Student: What is the target, and where is its site?

Tutor: It is a starvation-inducible DNA-binding protein from Actinomycetes. The site spans a proline-rich loop and neighbouring helices.

Student: The target sequence is: MTTSTSTSTPTPTPVHTSAPTIEGTLPEASRRTVGDALQGALVDLIDLSLLAKQAHWTVVGPRFRSVHLQLDEMVDTARTYADTVAERASAIGVAPDGRATTVGKLTQLPQPPSGWLADGDVVALLVEALGGVILRMRERIDATDAPDPVSQDLLIALTAELEKQRWMFQAENH

The starting minibinder, our first baseline, is: GDDEEDEEAEQRLRREYQRFYKRFGPRMSDEELKQFIERYERARETLRRYGRKRRARRARRRRR

Predicted starting complex, target first:
């Protein structure tokens, strides 16, 4: 019995080859959805740390000491959770990509001008940047609810900390 | 739906960049302004790419 199929051009044989992989426990579609959320979070956290550290070096003004120190706490927070989300991506079999060119290409954070920044402008910068990152984190919390509550839990915890940091910066301008 | 989500996300990005420009734009050099505009355009493309990925994943799920 000949089975006739009107399907398209045959798919070429793959040249090869499975690169080495880490197997996770999630279905493939869930892994992709969660991996995209974790990768987006990683990009945001890395660039947030760079923005905060740059401002830490260049802030001037009557609130210098408190803003200078709060910025370094922001850097520590961003770096801690960048590691958390990157390692979660690895654990579910998604290679995270935190390379400088990747972050520069994909970041949605605006970059402040070079040079000295007044303390009030730095506070406004951080409040706006955190607001954008928090909004995207809450979207990722929603996106990970069904496919991976374990990753969602990590995103919930880091989002609460980012909201705390945003309040602390916002209080500096009162 | 998907089109409304994409439009809202793009409007939020534009408003964020507009507020940033209002605050920092007057002190930007010509080169910094060029870099700012380029960064905004890159961020828009990234946002549209994520929207395309989401729609493609939803389409594959519907075929199952």
């Amino acid at each position: 019995m000949t089975t006739s199929t009107s399907t398209s051009t045959p798919t070429p044989t793959p040249v090869h080859t499975s690169a080495p992989t880490i197997e996770g426990t999630l279905p493939e579609a869930s892994r992709r959805t969660v991996g995209d959320a974790l990768q987006g979070a990683l990009v945001d956290l890395i660039d947030l740390s760079l923005l905060a550290k740059q401002a830490h070096w260049t802030v001037v003004g009557p609130r210098f000491r408190s803003v200078h120190l709060q910025l370094d706490e922001m850097v520590d927070t961003a770096r801690t959770y960048a590691d958390t989300v990157a390692e979660r991506a690895s654990a579910i079999g998604v290679a995270p990509d935190g390379r400088a060119t990747t972050v520069g290409k994909l970041t949605q954070l605006p970059q402040p001008p070079s040079g000295w920044l007044a303390d009030g402008d730095v506070v406004a910068l951080l409040v706006e940047a955190l607001g954008g990152v928090i909004l995207r984190m809450r979207e990722r919390i929603d996106a990970t609810d069904a496919p991976d509550p374990v990753s969602q839990d990590l995103l919930i915890a880091l989002t609460a900390e980012l909201e705390k940091q945003r309040w602390m910066f916002q209080a500096e301008n009162h | 739906g998907d089109d409304e989500e994409d439009e809202e996300a793009e409007q939020r990005l534009r408003r964020e960049y507009q507020r940033f420009y209002k605050r920092f734009g007057p002190r930007m050099s010509d080169e910094e302004l060029k870099q700012f505009i380029e960064r905004y355009e890159r961020a828009r493309e990234t946002l549209r790419r994520y929207g395309r990925k989401r729609r493609a994943r939803r389409a594959r799920r519907r075929r199952r």

Tutor: Every structure and binding verdict here comes from prediction, not measurement.

Student: Binder Glu32, in helix 2, contacts target Pro113 and hydrogen-bonds to the Ser114 backbone. What does Glu32 to Thr do?

Tutor: It is predicted to be deleterious. No reliable pose emerges; threonine may be too short to reach that backbone.

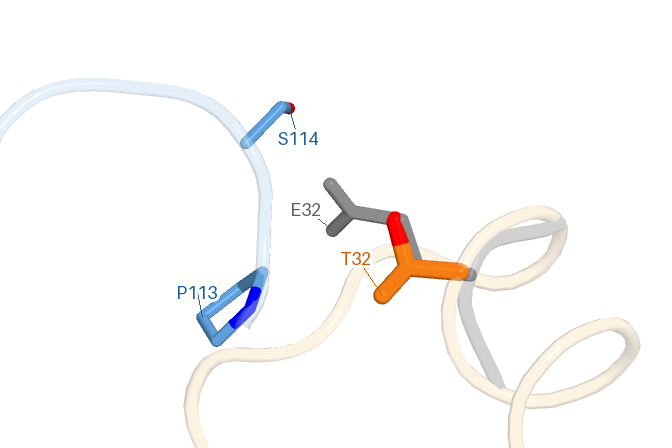
Glu32 to Thr overlaid near target Pro113 and Ser114, with the old side chain gray, the new orange and target residues blue. Each close-up shows one of several predicted models, with close polar atoms joined by dashes; some don't hold up in repeat predictions, and the text doesn't count them.

Student: And Glu32 to Gln, at those same contacts?

Tutor: The modelled interaction gets weaker, again with uncertain placement. Glutamine preserves length, so both results suggest the negative charge matters.

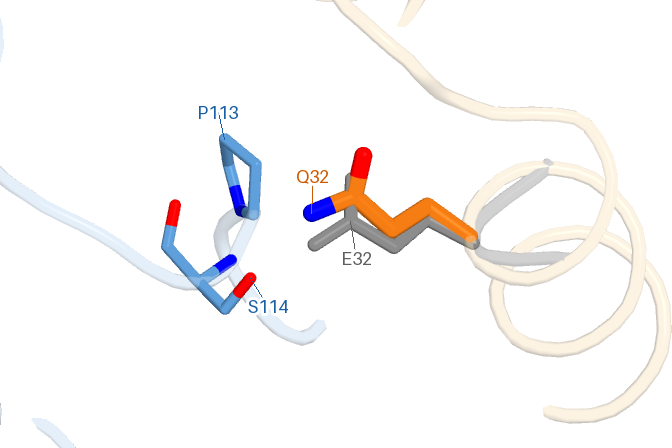
Glu32 to Gln overlaid near target Pro113 and Ser114.

Student: In helix 1, Arg12 grazes target Leu135. What about Arg12 to His?

Tutor: It is predicted to be neutral, and the baseline stays. Histidine makes no lasting contact, suggesting a peripheral position, although binder Glu32 and Arg39 lose their hydrogen bonds to the target backbone.

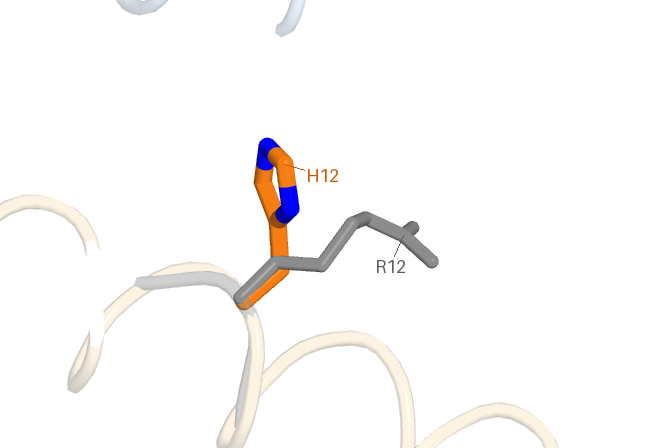
Arg12 to His, overlaid in the candidate's pose.

Student: Arg23, in helix 1, forms a salt bridge with target Asp121 and rests against Ala124. How does Arg23 to Asn fare?

Tutor: The modelled interface deteriorates sharply, leaving no dependable pose. Short, neutral asparagine probably cannot replace the charge pair.

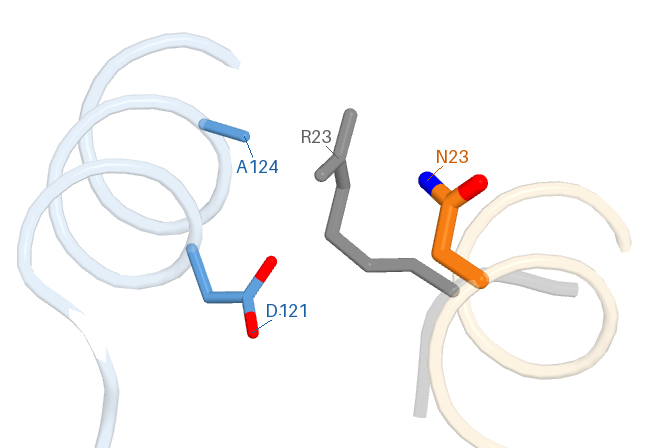
Arg23 to Asn overlaid near target Asp121 and Ala124.

Student: Neighbouring Phe24 lies against target Pro113, Asp121 and Leu125. What about Phe24 to Ile?

Tutor: That is predicted to be severely damaging. Placement is uncertain, but branched isoleucine likely cannot cover the surface a flat ring does.

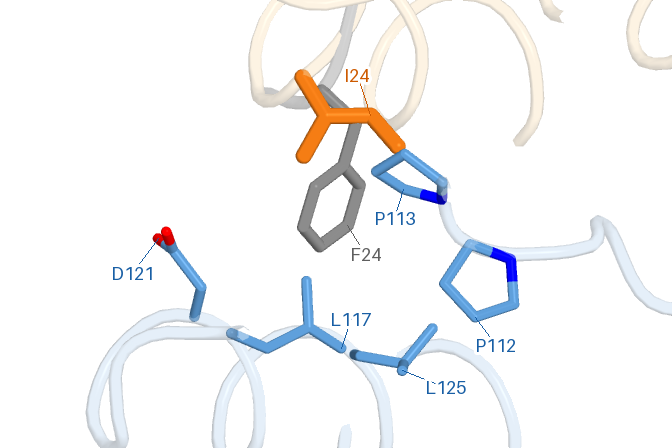
Phe24 to Ile overlaid near target Pro113, Asp121 and Leu125.

Student: Arg19, on the same helix, pairs with target Glu128. What follows from Arg19 to Tyr?

Tutor: It is predicted to destabilize the complex. The binder finds no clear position, plausibly because tyrosine cannot form the salt bridge.

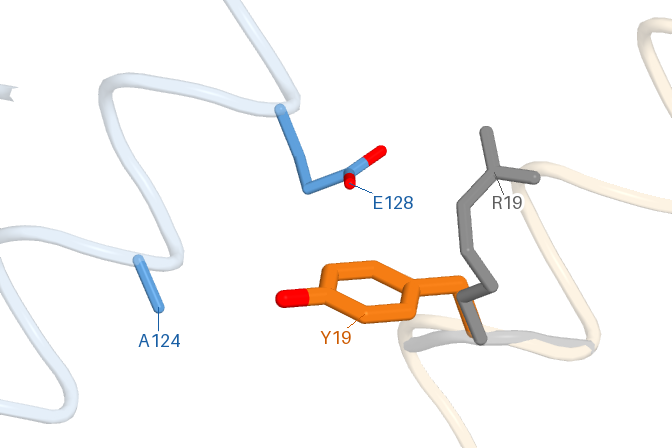
Arg19 to Tyr overlaid near target Ala124 and Glu128.

Student: Arg39, in helix 2, pairs with target Asp47, hydrogen-bonds to the Leu109 backbone and touches Gln111. What of Arg39 to Asn?

Tutor: The modelled interaction gets much weaker, without a trustworthy pose. Asparagine presumably lacks the necessary reach and charge.

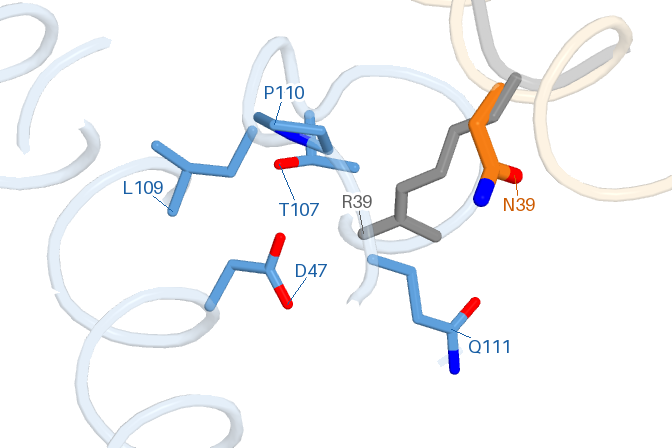
Arg39 to Asn overlaid near target Asp47, Leu109 and Gln111.

Student: And Arg39 to Phe, among those same partners?

Tutor: This is predicted to be strongly deleterious too, with placement unresolved. Bulk apparently cannot replace arginine's charge and hydrogen bonding.

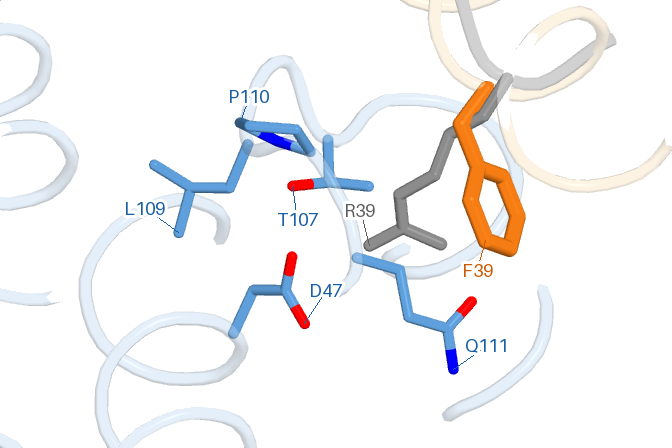
Arg39 to Phe overlaid near target Asp47, Leu109 and Gln111.

Student: Arg42, in helix 2, brushes target Gly104 and Lys105. What does Arg42 to Glu do?

Tutor: It is predicted to destabilize the complex greatly. No pose is convincing; an acid may be repelled by backbone carbonyls where the target helix ends.

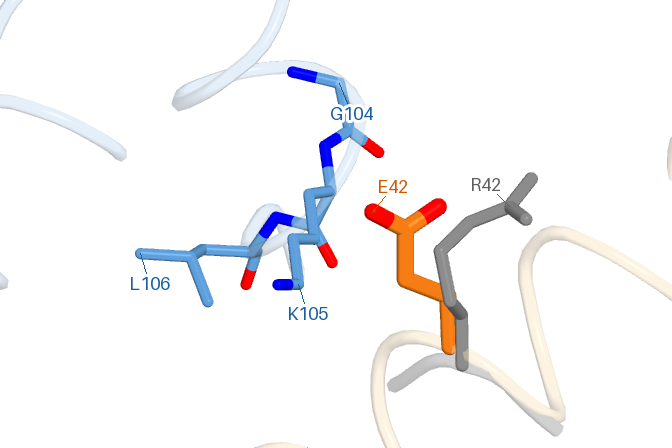
Arg42 to Glu overlaid near target Gly104, Lys105 and Leu106.

Student: What about Arg42 to Asp at that spot?

Tutor: Again the modelled interface deteriorates badly, with no settled arrangement. Both acids fare alike, which points to charge more than length.

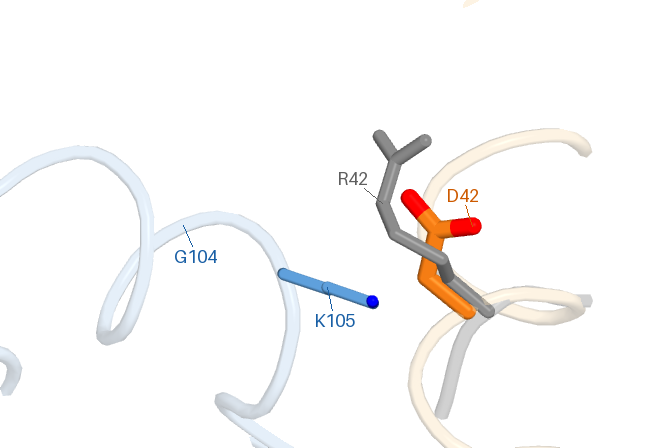
Arg42 to Asp overlaid near target Gly104 and Lys105.

Student: Phe20, in helix 1, nestles against target Pro110, Gln111 and Leu125. How does Phe20 to Tyr fare?

Tutor: It is predicted to be damaging. The pose is uncertain, but the added hydroxyl may not fit this largely nonpolar patch.

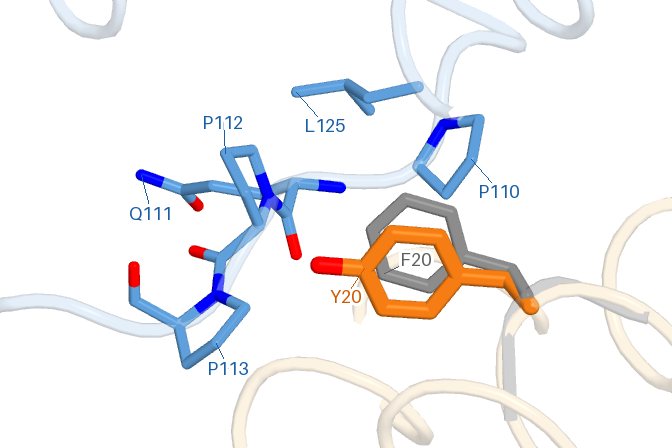
Phe20 to Tyr overlaid near target Pro110, Gln111 and Leu125.

Student: Glu16, in helix 1, skims target Glu128 and Gly132. What about Glu16 to Leu?

Tutor: The modelled interaction gets much stronger, and this candidate becomes the baseline. Leucine settles against target Glu128 and Gly131, probably relieving charge repulsion while covering the helix surface that glycine leaves open. Binder Leu13, Arg39 and Thr46 also gain contacts with target Leu135, Gln108 and Arg136, respectively.

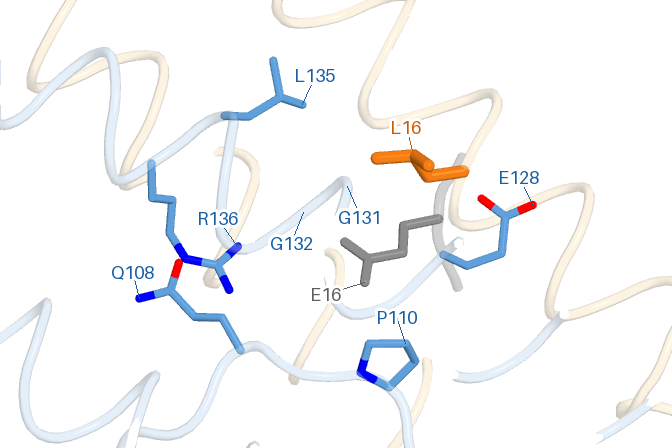
Glu16 to Leu near target Glu128, Gly131 and Gly132.

Student: Phe36, in helix 2, leans on target Pro110. What does Phe36 to Asn do?

Tutor: It is predicted to be beneficial and joins Leu16 in the baseline. Asparagine contacts target Gln111 and hydrogen-bonds to its backbone, suggesting this loop edge suits a small polar partner. Binder Arg39 regains its salt bridge with target Asp47, while binder Leu13 loses contact with target Leu135.

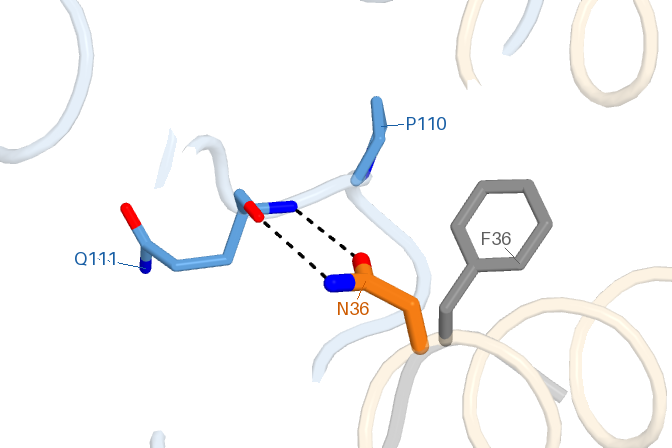
Phe36 to Asn near target Pro110 and Gln111.

Student: Met28, in the binder's loop, lightly touches target Gln111 and Pro113. And Met28 to Leu?

Tutor: That substitution is predicted to be highly deleterious. Leucine makes no persistent contact, and binder Glu32 loses contact with target Pro113. Branching may disturb the turn between the binder's helices.

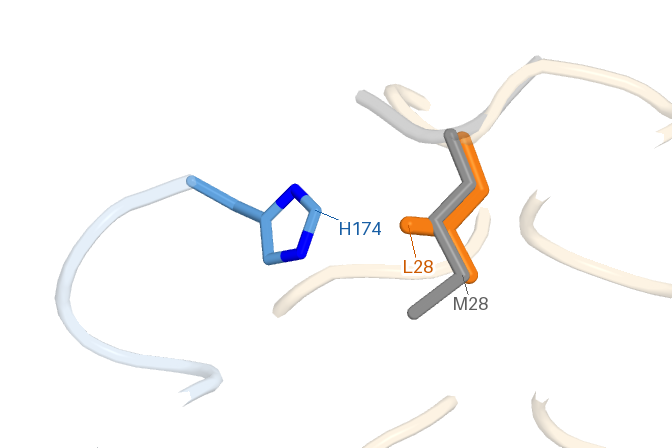
Met28 to Leu, overlaid in the candidate's pose near target His174.

Student: Ala9, in helix 1, just reaches target Leu135. What about Ala9 to Ile?

Tutor: The modelled interface deteriorates greatly. With no reliable pose, crowding by the larger side chain is only a possibility.

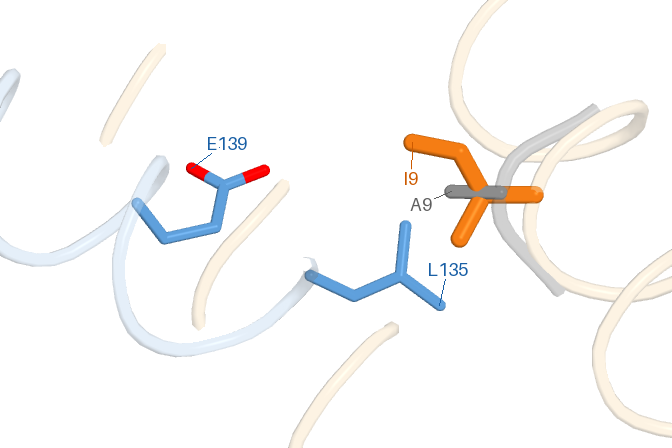
Ala9 to Ile overlaid near target Leu135 and Glu139.

Student: Adjacent Glu10 has no consistent target contact. How does Glu10 to Leu fare?

Tutor: The modelled interaction gets far weaker, and placement becomes unclear. The contacts do not explain this.

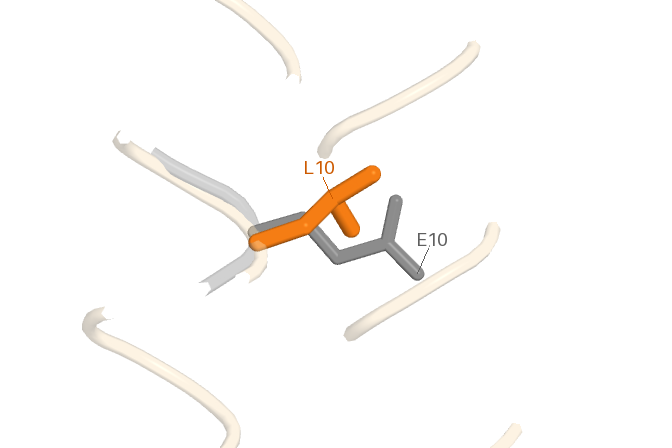
Glu10 to Leu, overlaid in the baseline's pose.

Student: Glu38, in helix 2, also lacks a regular target partner. What of Glu38 to Ala?

Tutor: It is predicted to be tolerated, with little change, so the baseline stays. Alanine likewise makes no lasting contact, which may explain the indifference.

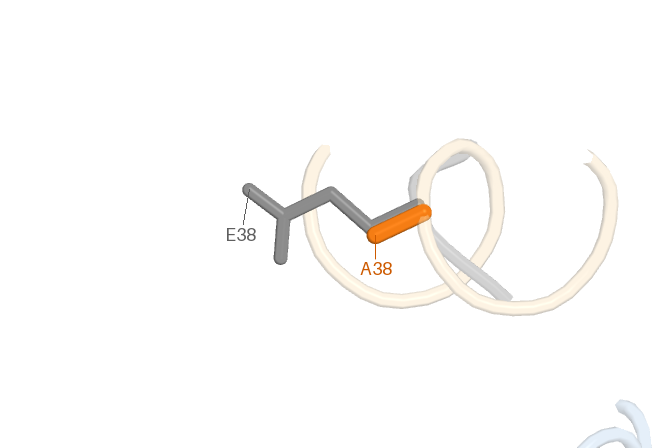
Glu38 to Ala in close-up.

Student: Which design comes out best overall?

Tutor: The one carrying Glu16 to Leu and Phe36 to Asn. Its interface is confidently modelled and predicted to be far stronger than at the start.

Its sequence is: GDDEEDEEAEQRLRRLYQRFYKRFGPRMSDEELKQNIERYERARETLRRYGRKRRARRARRRRR

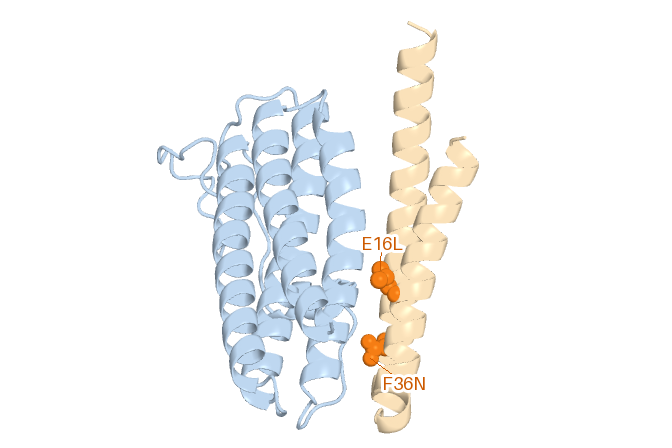
The final complex, with the target pale blue, the binder pale orange and binder Leu16 and Asn36 as orange spheres.

Student: What does this target want from a binder?

Tutor: On helix 1, the predictions favor nonpolar Leu16 against target Glu128 and Gly131, and plain aromatic rings, Phe20 and Phe24, over the target's loop prolines and Leu125. Long, positive Arg19 and Arg23 pair with target Glu128 and Asp121.

On helix 2, they favor acidic Glu32 beside target Pro113, plus hydrogen-bond donors for the target backbone: Asn36 for target Gln111, Arg39 for target Leu109, and Arg42 for target Lys105 and Thr107. Binder Arg39 also pairs with target Asp47. Farther along, binder Tyr50, Arg54 and Arg57 meet target Arg140, Glu139 and Asp142, respectively, though no candidate tests them.

The predictions disfavor acids at binder positions 16 and 42, replacing the arginines at 19, 23 and 39, and reshaping the rings at 20 and 24. They also favor keeping binder Ala9, Glu10 and Met28, so little contact with the target does not mean a position is free to change.